Designing a minibinder against a Verrucomicrobium response regulator

This site poses a problem of mixed chemistry. Hydrophobic side chains on the target's helices lie among acids, bases and polar loops, so a binder must cover a greasy patch while satisfying the hydrogen bonds and charges around it. Our candidate is a helical minibinder of 77 residues.

Target sequence: MPVTSFPPLDQHVVSIAVVDDHSIICAVFRSIAEDTPGLTFAWSAPDVRQGAAALQRELPDLLVVDVNLPDGSGYELARQALQEHRSLKVLVVSTNEGRVYSEQAHKAGARGFVNKNTSPDELLHAINTIRSGGTYFNPALKEPGLA

Starting binder: MRRREFRRRLRRIRREIDELRDGFFREEREAALEAYRRLRAALDDEDVDDDEIEKELRLVEKFIDYLLFLLRKRRRQ

Every structure here is predicted, and every verdict on binding is computed from those structures rather than measured. Each mutant is made from the baseline, the best design so far, and compared with it. All changes are in the binder.

1. In p.Glu34Gln/p.Lys62Asp, the original glutamate on helix 2 hydrogen-bonds to target Ser23, and the lysine on helix 3 rests against target Asn117 and Thr118. The complex is predicted to hold about as tightly as the baseline, which stays. Gln34 keeps the hydrogen bond, while Asp62 only grazes that loop. The bond to Ser23 apparently needs no charge.

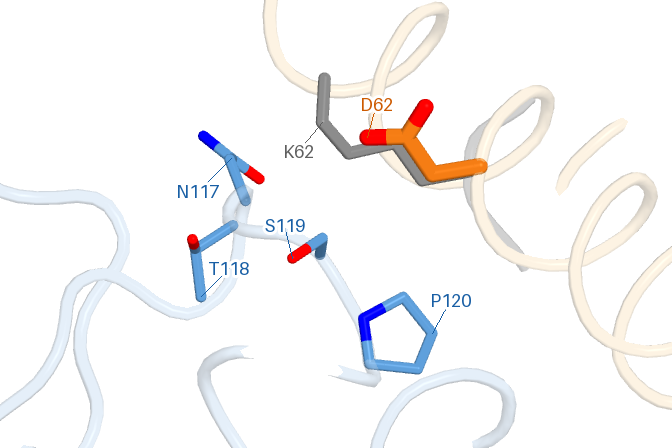
The p.Lys62Asp change beside target Asn117, Thr118, Ser119 and Pro120, with the old side chain gray, the new one orange and target residues blue. These views use one predicted model apiece and draw its polar contacts as dashes; the text follows the consensus of the predictions, so the two can differ.

2. In p.Ala31Val/p.Glu56Leu, the alanine on helix 2 brushes target Ser23, Ile24 and Ala27, and the glutamate on helix 3 lies against and hydrogen-bonds to target His22. This mutant seems, in the model, to bind far less strongly and is dropped. No reliable complex emerges. Leucine cannot make the hydrogen bond, and branched valine may crowd a tight spot; either could be responsible.

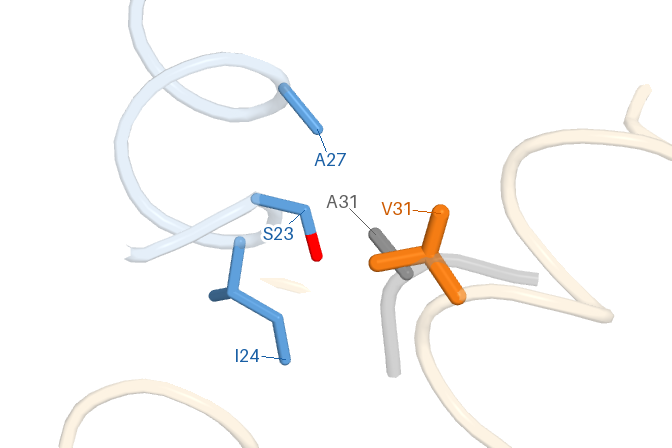
The p.Ala31Val change beside target Ser23, Ile24 and Ala27.

3. In p.Leu59Asp/p.Lys62Asn, the leucine on helix 3 covers target Ile24, Ile25 and Asn117, and the lysine meets target Asn117 and Thr118. Predicted engagement wanes sharply, so the baseline stands. The model cannot place this binder with confidence. Since position 62 tolerated aspartate, suspicion falls on position 59, where burying a carboxylate against isoleucines would be costly.

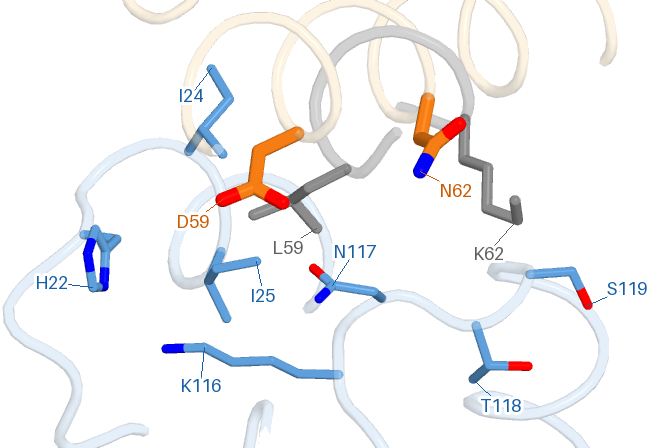
The p.Leu59Asp/p.Lys62Asn changes near target Ile24, Ile25, Asn117 and Thr118.

4. The pair p.Ala31Ile/p.Leu59Asn replaces the alanine near target Ser23, Ile24 and Ala27 and the leucine over target Ile24, Ile25 and Asn117. On this prediction, binding would be much weaker, and neither change is kept. The binder's position is again uncertain. Even a neutral amide may be too polar at 59, although added bulk at 31 could also explain the result.

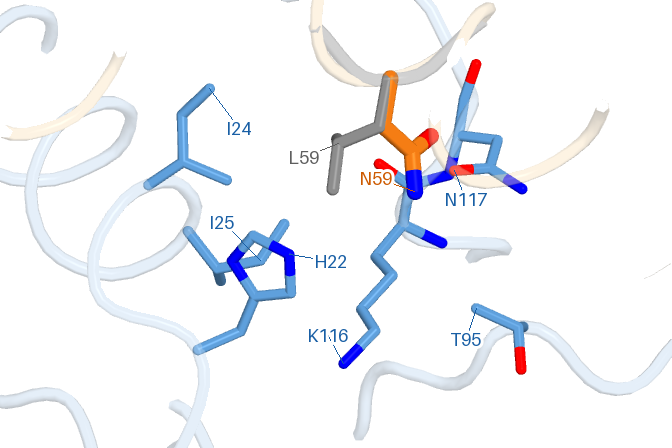
The p.Leu59Asn change, laid onto the earlier pose, near target His22, Ile24, Ile25 and Asn117.

5. In p.Lys62Val/p.Phe63Asn, the lysine contacts target Asn117 and Thr118, and the neighboring phenylalanine sits on target Ile24, Ala27 and Val28. Under these changes, predicted binding is better, and the mutant becomes the baseline. Val62 skims the loop, and Asn63 still meets Ile24 and Val28. Binder Tyr66 and Leu67 now reach target Val28, and binder Arg38 hydrogen-bonds to the backbone of target Asp21. Binder Val60 leaves target Ile24, and Tyr66 leaves target Ser31. Smaller side chains may let the helix settle differently, though neither change is tested alone.

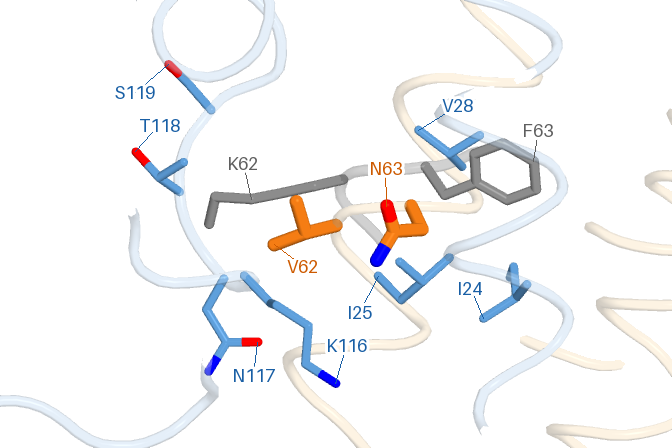
The p.Lys62Val/p.Phe63Asn changes near target Ile24, Val28, Asn117 and Thr118.

6. In p.Phe24Met/p.Ala32Gly, the phenylalanine lies in a loop without lasting target contact, and the alanine on helix 2 just reaches target Ile24. The mutant is predicted to be a better binder and is carried forward. The new residues touch no more than the old, but binder Ile64 now meets target Ile24, and binder Arg74 forms a salt bridge with target Asp35. The effect is probably indirect, perhaps a small shift between the helices.

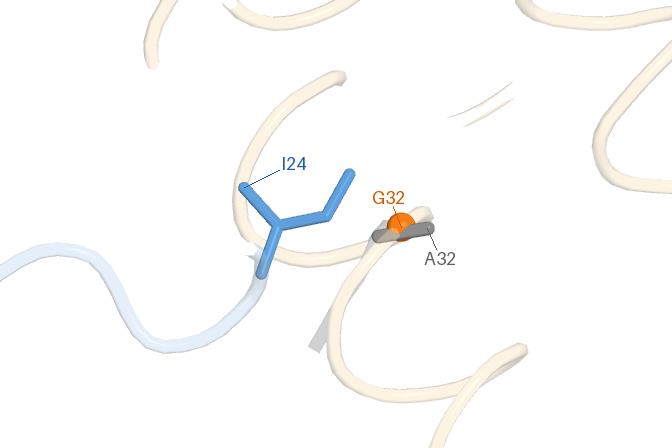
The p.Ala32Gly change beside target Ile24.

7. In p.Glu28Gln/p.Tyr66Ala, the glutamate on helix 2 pairs with target Arg30 and hydrogen-bonds to target Ser31, while lying near the like charge of target Glu34. The tyrosine on helix 3 covers target Val28, Ile32 and Pro120. The modelled complex holds far more tightly and becomes the baseline. Gln28 keeps the bond to Ser31, shedding both the salt bridge and the repulsion, and Ala66 retains only Pro120. Binder Leu67 gains target Ile24 and Ala27, and binder Leu70 gains Pro120. Binder Ala31 loses its contact with Ile24, and binder Lys73 its bridge to target Asp35. Relieved repulsion, closer seating of helix 3, or both may explain the gain.

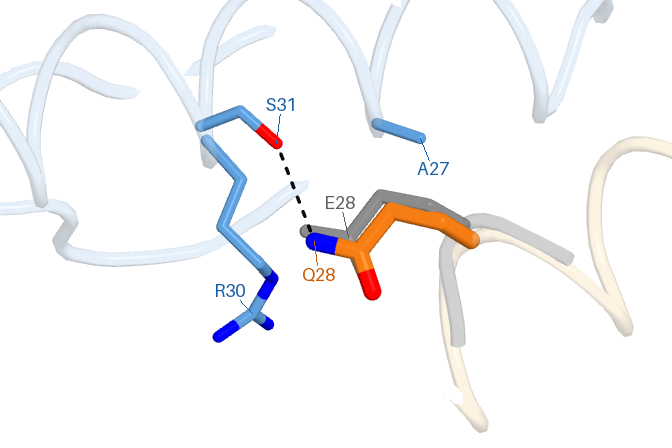
The p.Glu28Gln change beside target Ala27, Arg30 and Ser31.

8. In p.Glu34Arg/p.Glu56Arg, the two glutamates hydrogen-bond to target Ser23 and His22, respectively. The calculation suggests much weaker binding, and the baseline is retained. No dependable arrangement is found. Arginine is longer, oppositely charged and a donor rather than an acceptor, so it probably cannot reproduce these bonds.

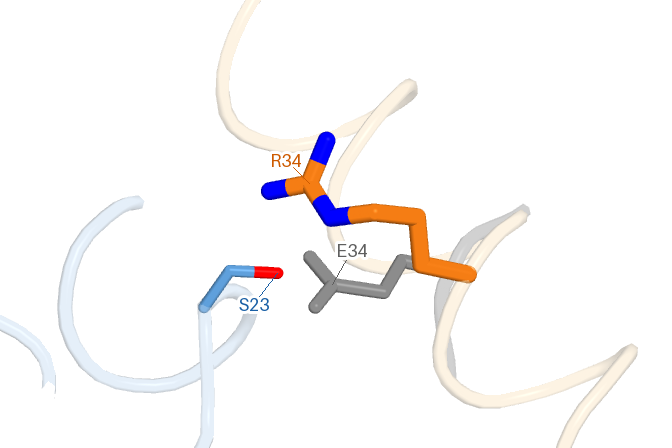
The p.Glu34Arg change, laid onto the earlier pose, beside target Ser23.

9. In p.Glu34Tyr/p.Leu59Ser, the glutamate bonds to target Ser23, and the leucine by now nestles against target His22, Ile25 and Lys116. Computed engagement falls steeply, and the mutant is discarded. Its placement is unresolved. Serine would leave the hydrophobic surface uncovered, consistent with the other polar replacements at 59, but tyrosine may also fit poorly at 34.

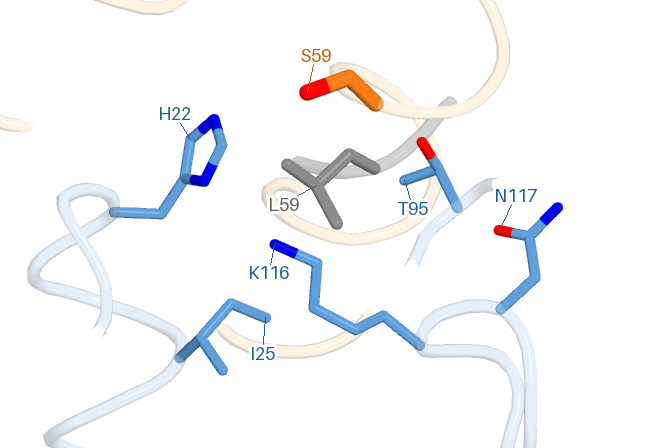
The p.Leu59Ser change near target His22, Ile25, Lys116 and Asn117.

10. In p.Glu27Lys/p.Ala31Gly, both on helix 2, the glutamate lies along target Arg30 and forms a salt bridge with it, and the alanine rests on target Ser23. These changes are expected to make binding far weaker and are not kept. Neither new residue holds a target contact, and binder Glu34 and Ile64 lose target Ser23 and Ile24, respectively. Lysine probably repels the arginine, while glycine removes a methyl contact and may loosen the helix.

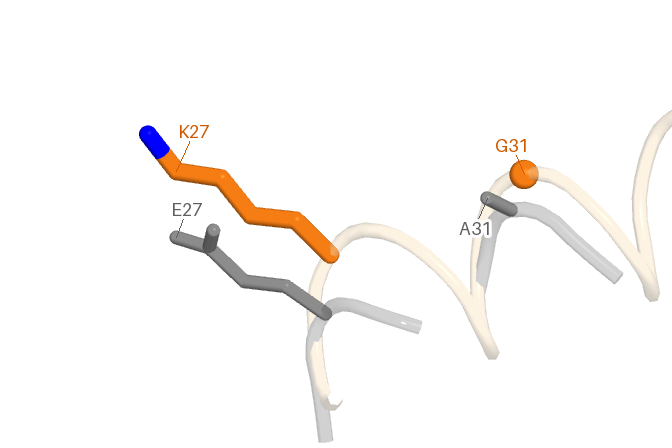
The p.Glu27Lys/p.Ala31Gly changes, with the old binder laid onto the new pose and no target residue near enough to draw.

11. In p.Asp18Ala/p.Leu71Gln, neither the aspartate on helix 1 nor the leucine on helix 3 makes persistent target contact. Predicted binding is essentially unaffected, and the baseline stays. The replacements make no lasting contact either, which likely explains the tolerance.

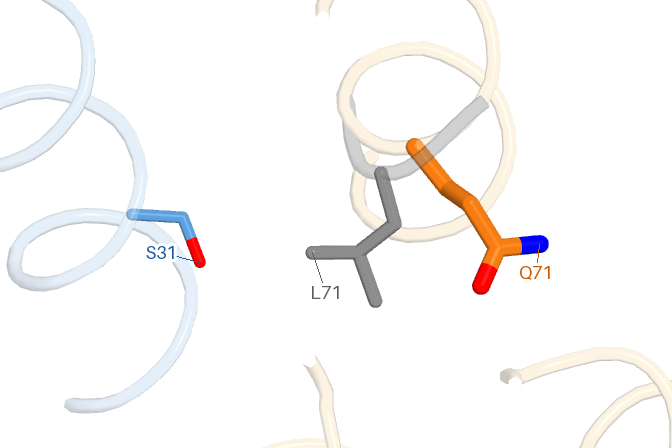
The p.Leu71Gln change near target Ser31.

12. In p.Glu27Pro/p.Asp45Asn, the glutamate is the salt-bridge partner of target Arg30, and the aspartate sits in a loop off the interface. The mutant is computed to be about as good a binder as the baseline, which remains. Pro27 still lies against Arg30, and Asn45 stays clear of the target. The salt bridge thus appears dispensable, suggesting that any harm from lysine came from its positive charge.

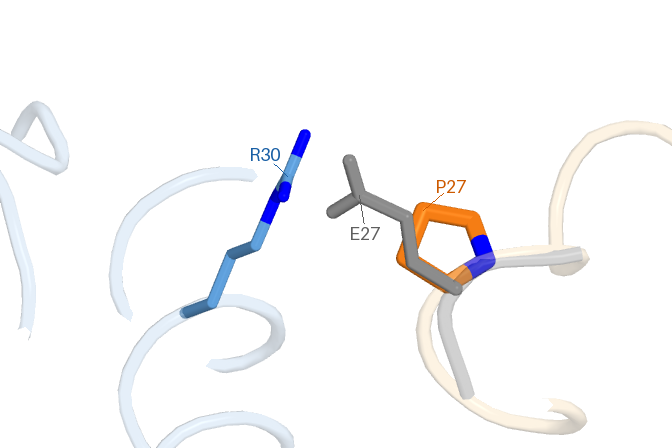
The p.Glu27Pro change beside target Arg30.

13. In p.Ile53Val/p.Lys73Arg, both original residues are on helix 3 and lack steady target contacts. The predicted complex is about as tight as the baseline and does not replace it. Val53 stays out of contact, and Arg73 forms a salt bridge with target Asp121, but binder Leu59 slips off target Ile25 and Lys116. The gain and loss may cancel.

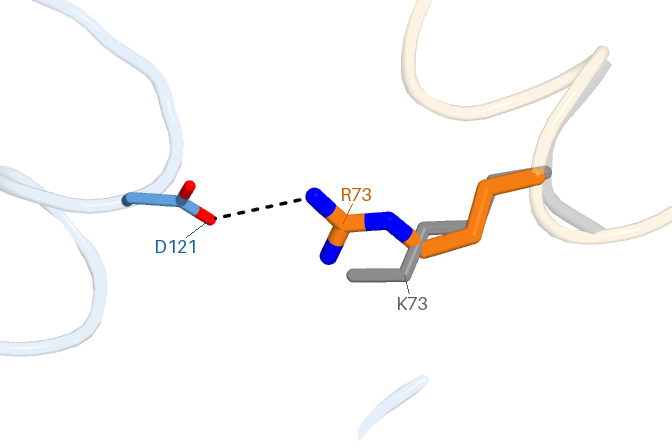
The p.Lys73Arg change beside target Asp121.

14. The pair p.Val48Ile/p.Lys73Arg replaces a loop valine and the same lysine, neither in regular contact with the target. It appears to bind about as strongly in the model, leaving the baseline in place. Ile48 makes no lasting contact, Arg73 again pairs with target Asp121, and binder Leu59 loses target Lys116. A salt bridge at the edge may add little because water competes for both charges.

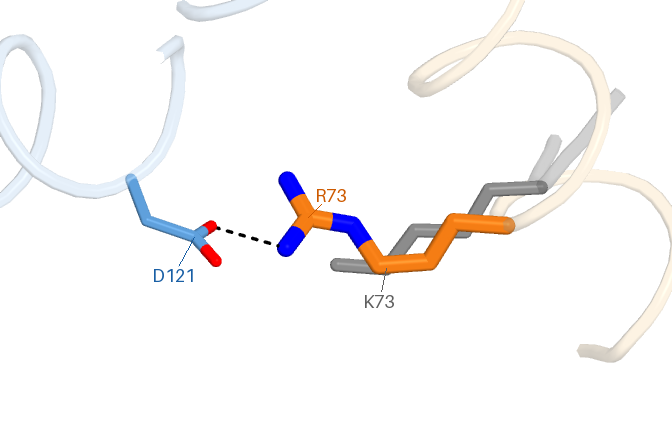
The p.Lys73Arg change of this mutant beside target Asp121.

15. In p.Val48Ile/p.Ile64Val, the loop valine is off the interface, and the isoleucine on helix 3 leans on target Ile24. Predicted engagement persists with little change, so the baseline holds. Val64 preserves the contact, Ile48 adds none, and binder Arg38 loses its hydrogen bond to the backbone of target Asp21. A slightly smaller hydrophobic residue seems sufficient at 64.

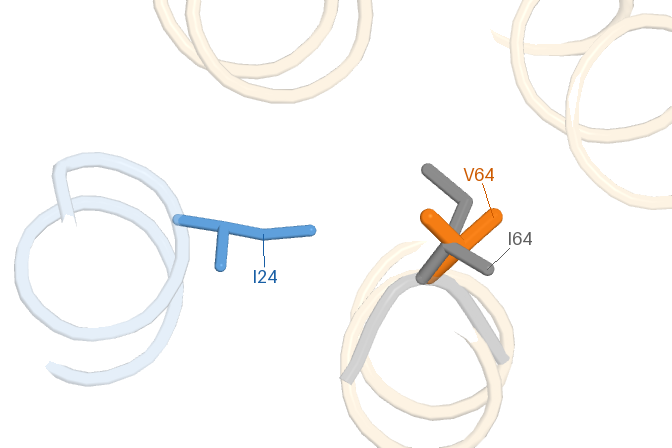
The p.Ile64Val change beside target Ile24.

16. In p.Glu27Arg/p.Glu34Leu, the first glutamate pairs with target Arg30 and the second hydrogen-bonds to target Ser23. On this prediction, binding would be far weaker, and the mutant is set aside. No trustworthy complex is obtained. Arginine would face another arginine, and leucine cannot bond to the serine; both are plausible causes.

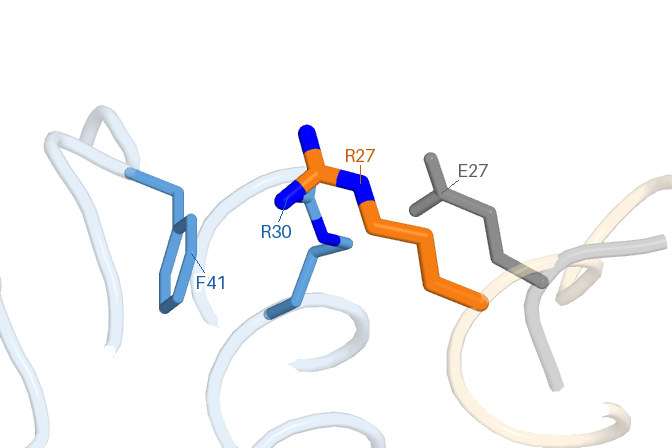
The p.Glu27Arg change, laid onto the earlier pose, with target Arg30 and Phe41.

The best design overall is mutant 7, which carries p.Phe24Met/p.Glu28Gln/p.Ala32Gly/p.Lys62Val/p.Phe63Asn/p.Tyr66Ala. It is predicted to bind far better than the starting design, with a confidently modelled interface.

Final binder: MRRREFRRRLRRIRREIDELRDGMFREQREAGLEAYRRLRAALDDEDVDDDEIEKELRLVEVNIDALLFLLRKRRRQ

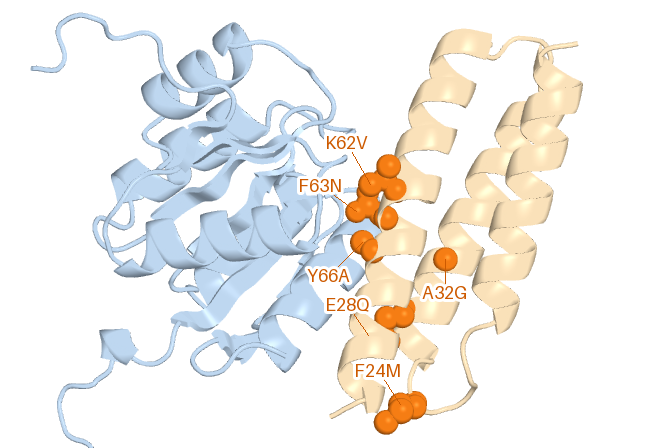
The final complex, with the target pale blue, the binder pale orange and side chains that differ from the start as orange spheres.

What does this target want? Because the changes came in pairs, preferences at single positions are inferences. The predictions favor a hydrophobic face on binder helix 3: Leu59 against target His22, Ile25 and Lys116, isoleucine or valine at 64 against Ile24, Leu67 over Ile24, Ala27 and Val28, and Phe69 and Leu70 on Pro120. Between these, they favor the compact binder residues Val62, Asn63 and Ala66 over the larger originals, with Asn63 also hydrogen-bonding to the backbone of target Lys116.

Around that core, the predictions favor matched polar partners: binder Gln28 for target Ser31, glutamate or glutamine at 34 for target Ser23, and Glu56 for target His22. Binder Arg38 and Arg74 pair with target Asp21 and Asp35, though neither was varied. Binder position 31 seems best left as alanine, and position 27 accepts glutamate or proline beside target Arg30. The models argue against polar residues at 59, positive charge at 27, either branching or glycine at 31, and leucine or arginine at 34 and 56, as well as tyrosine at 34.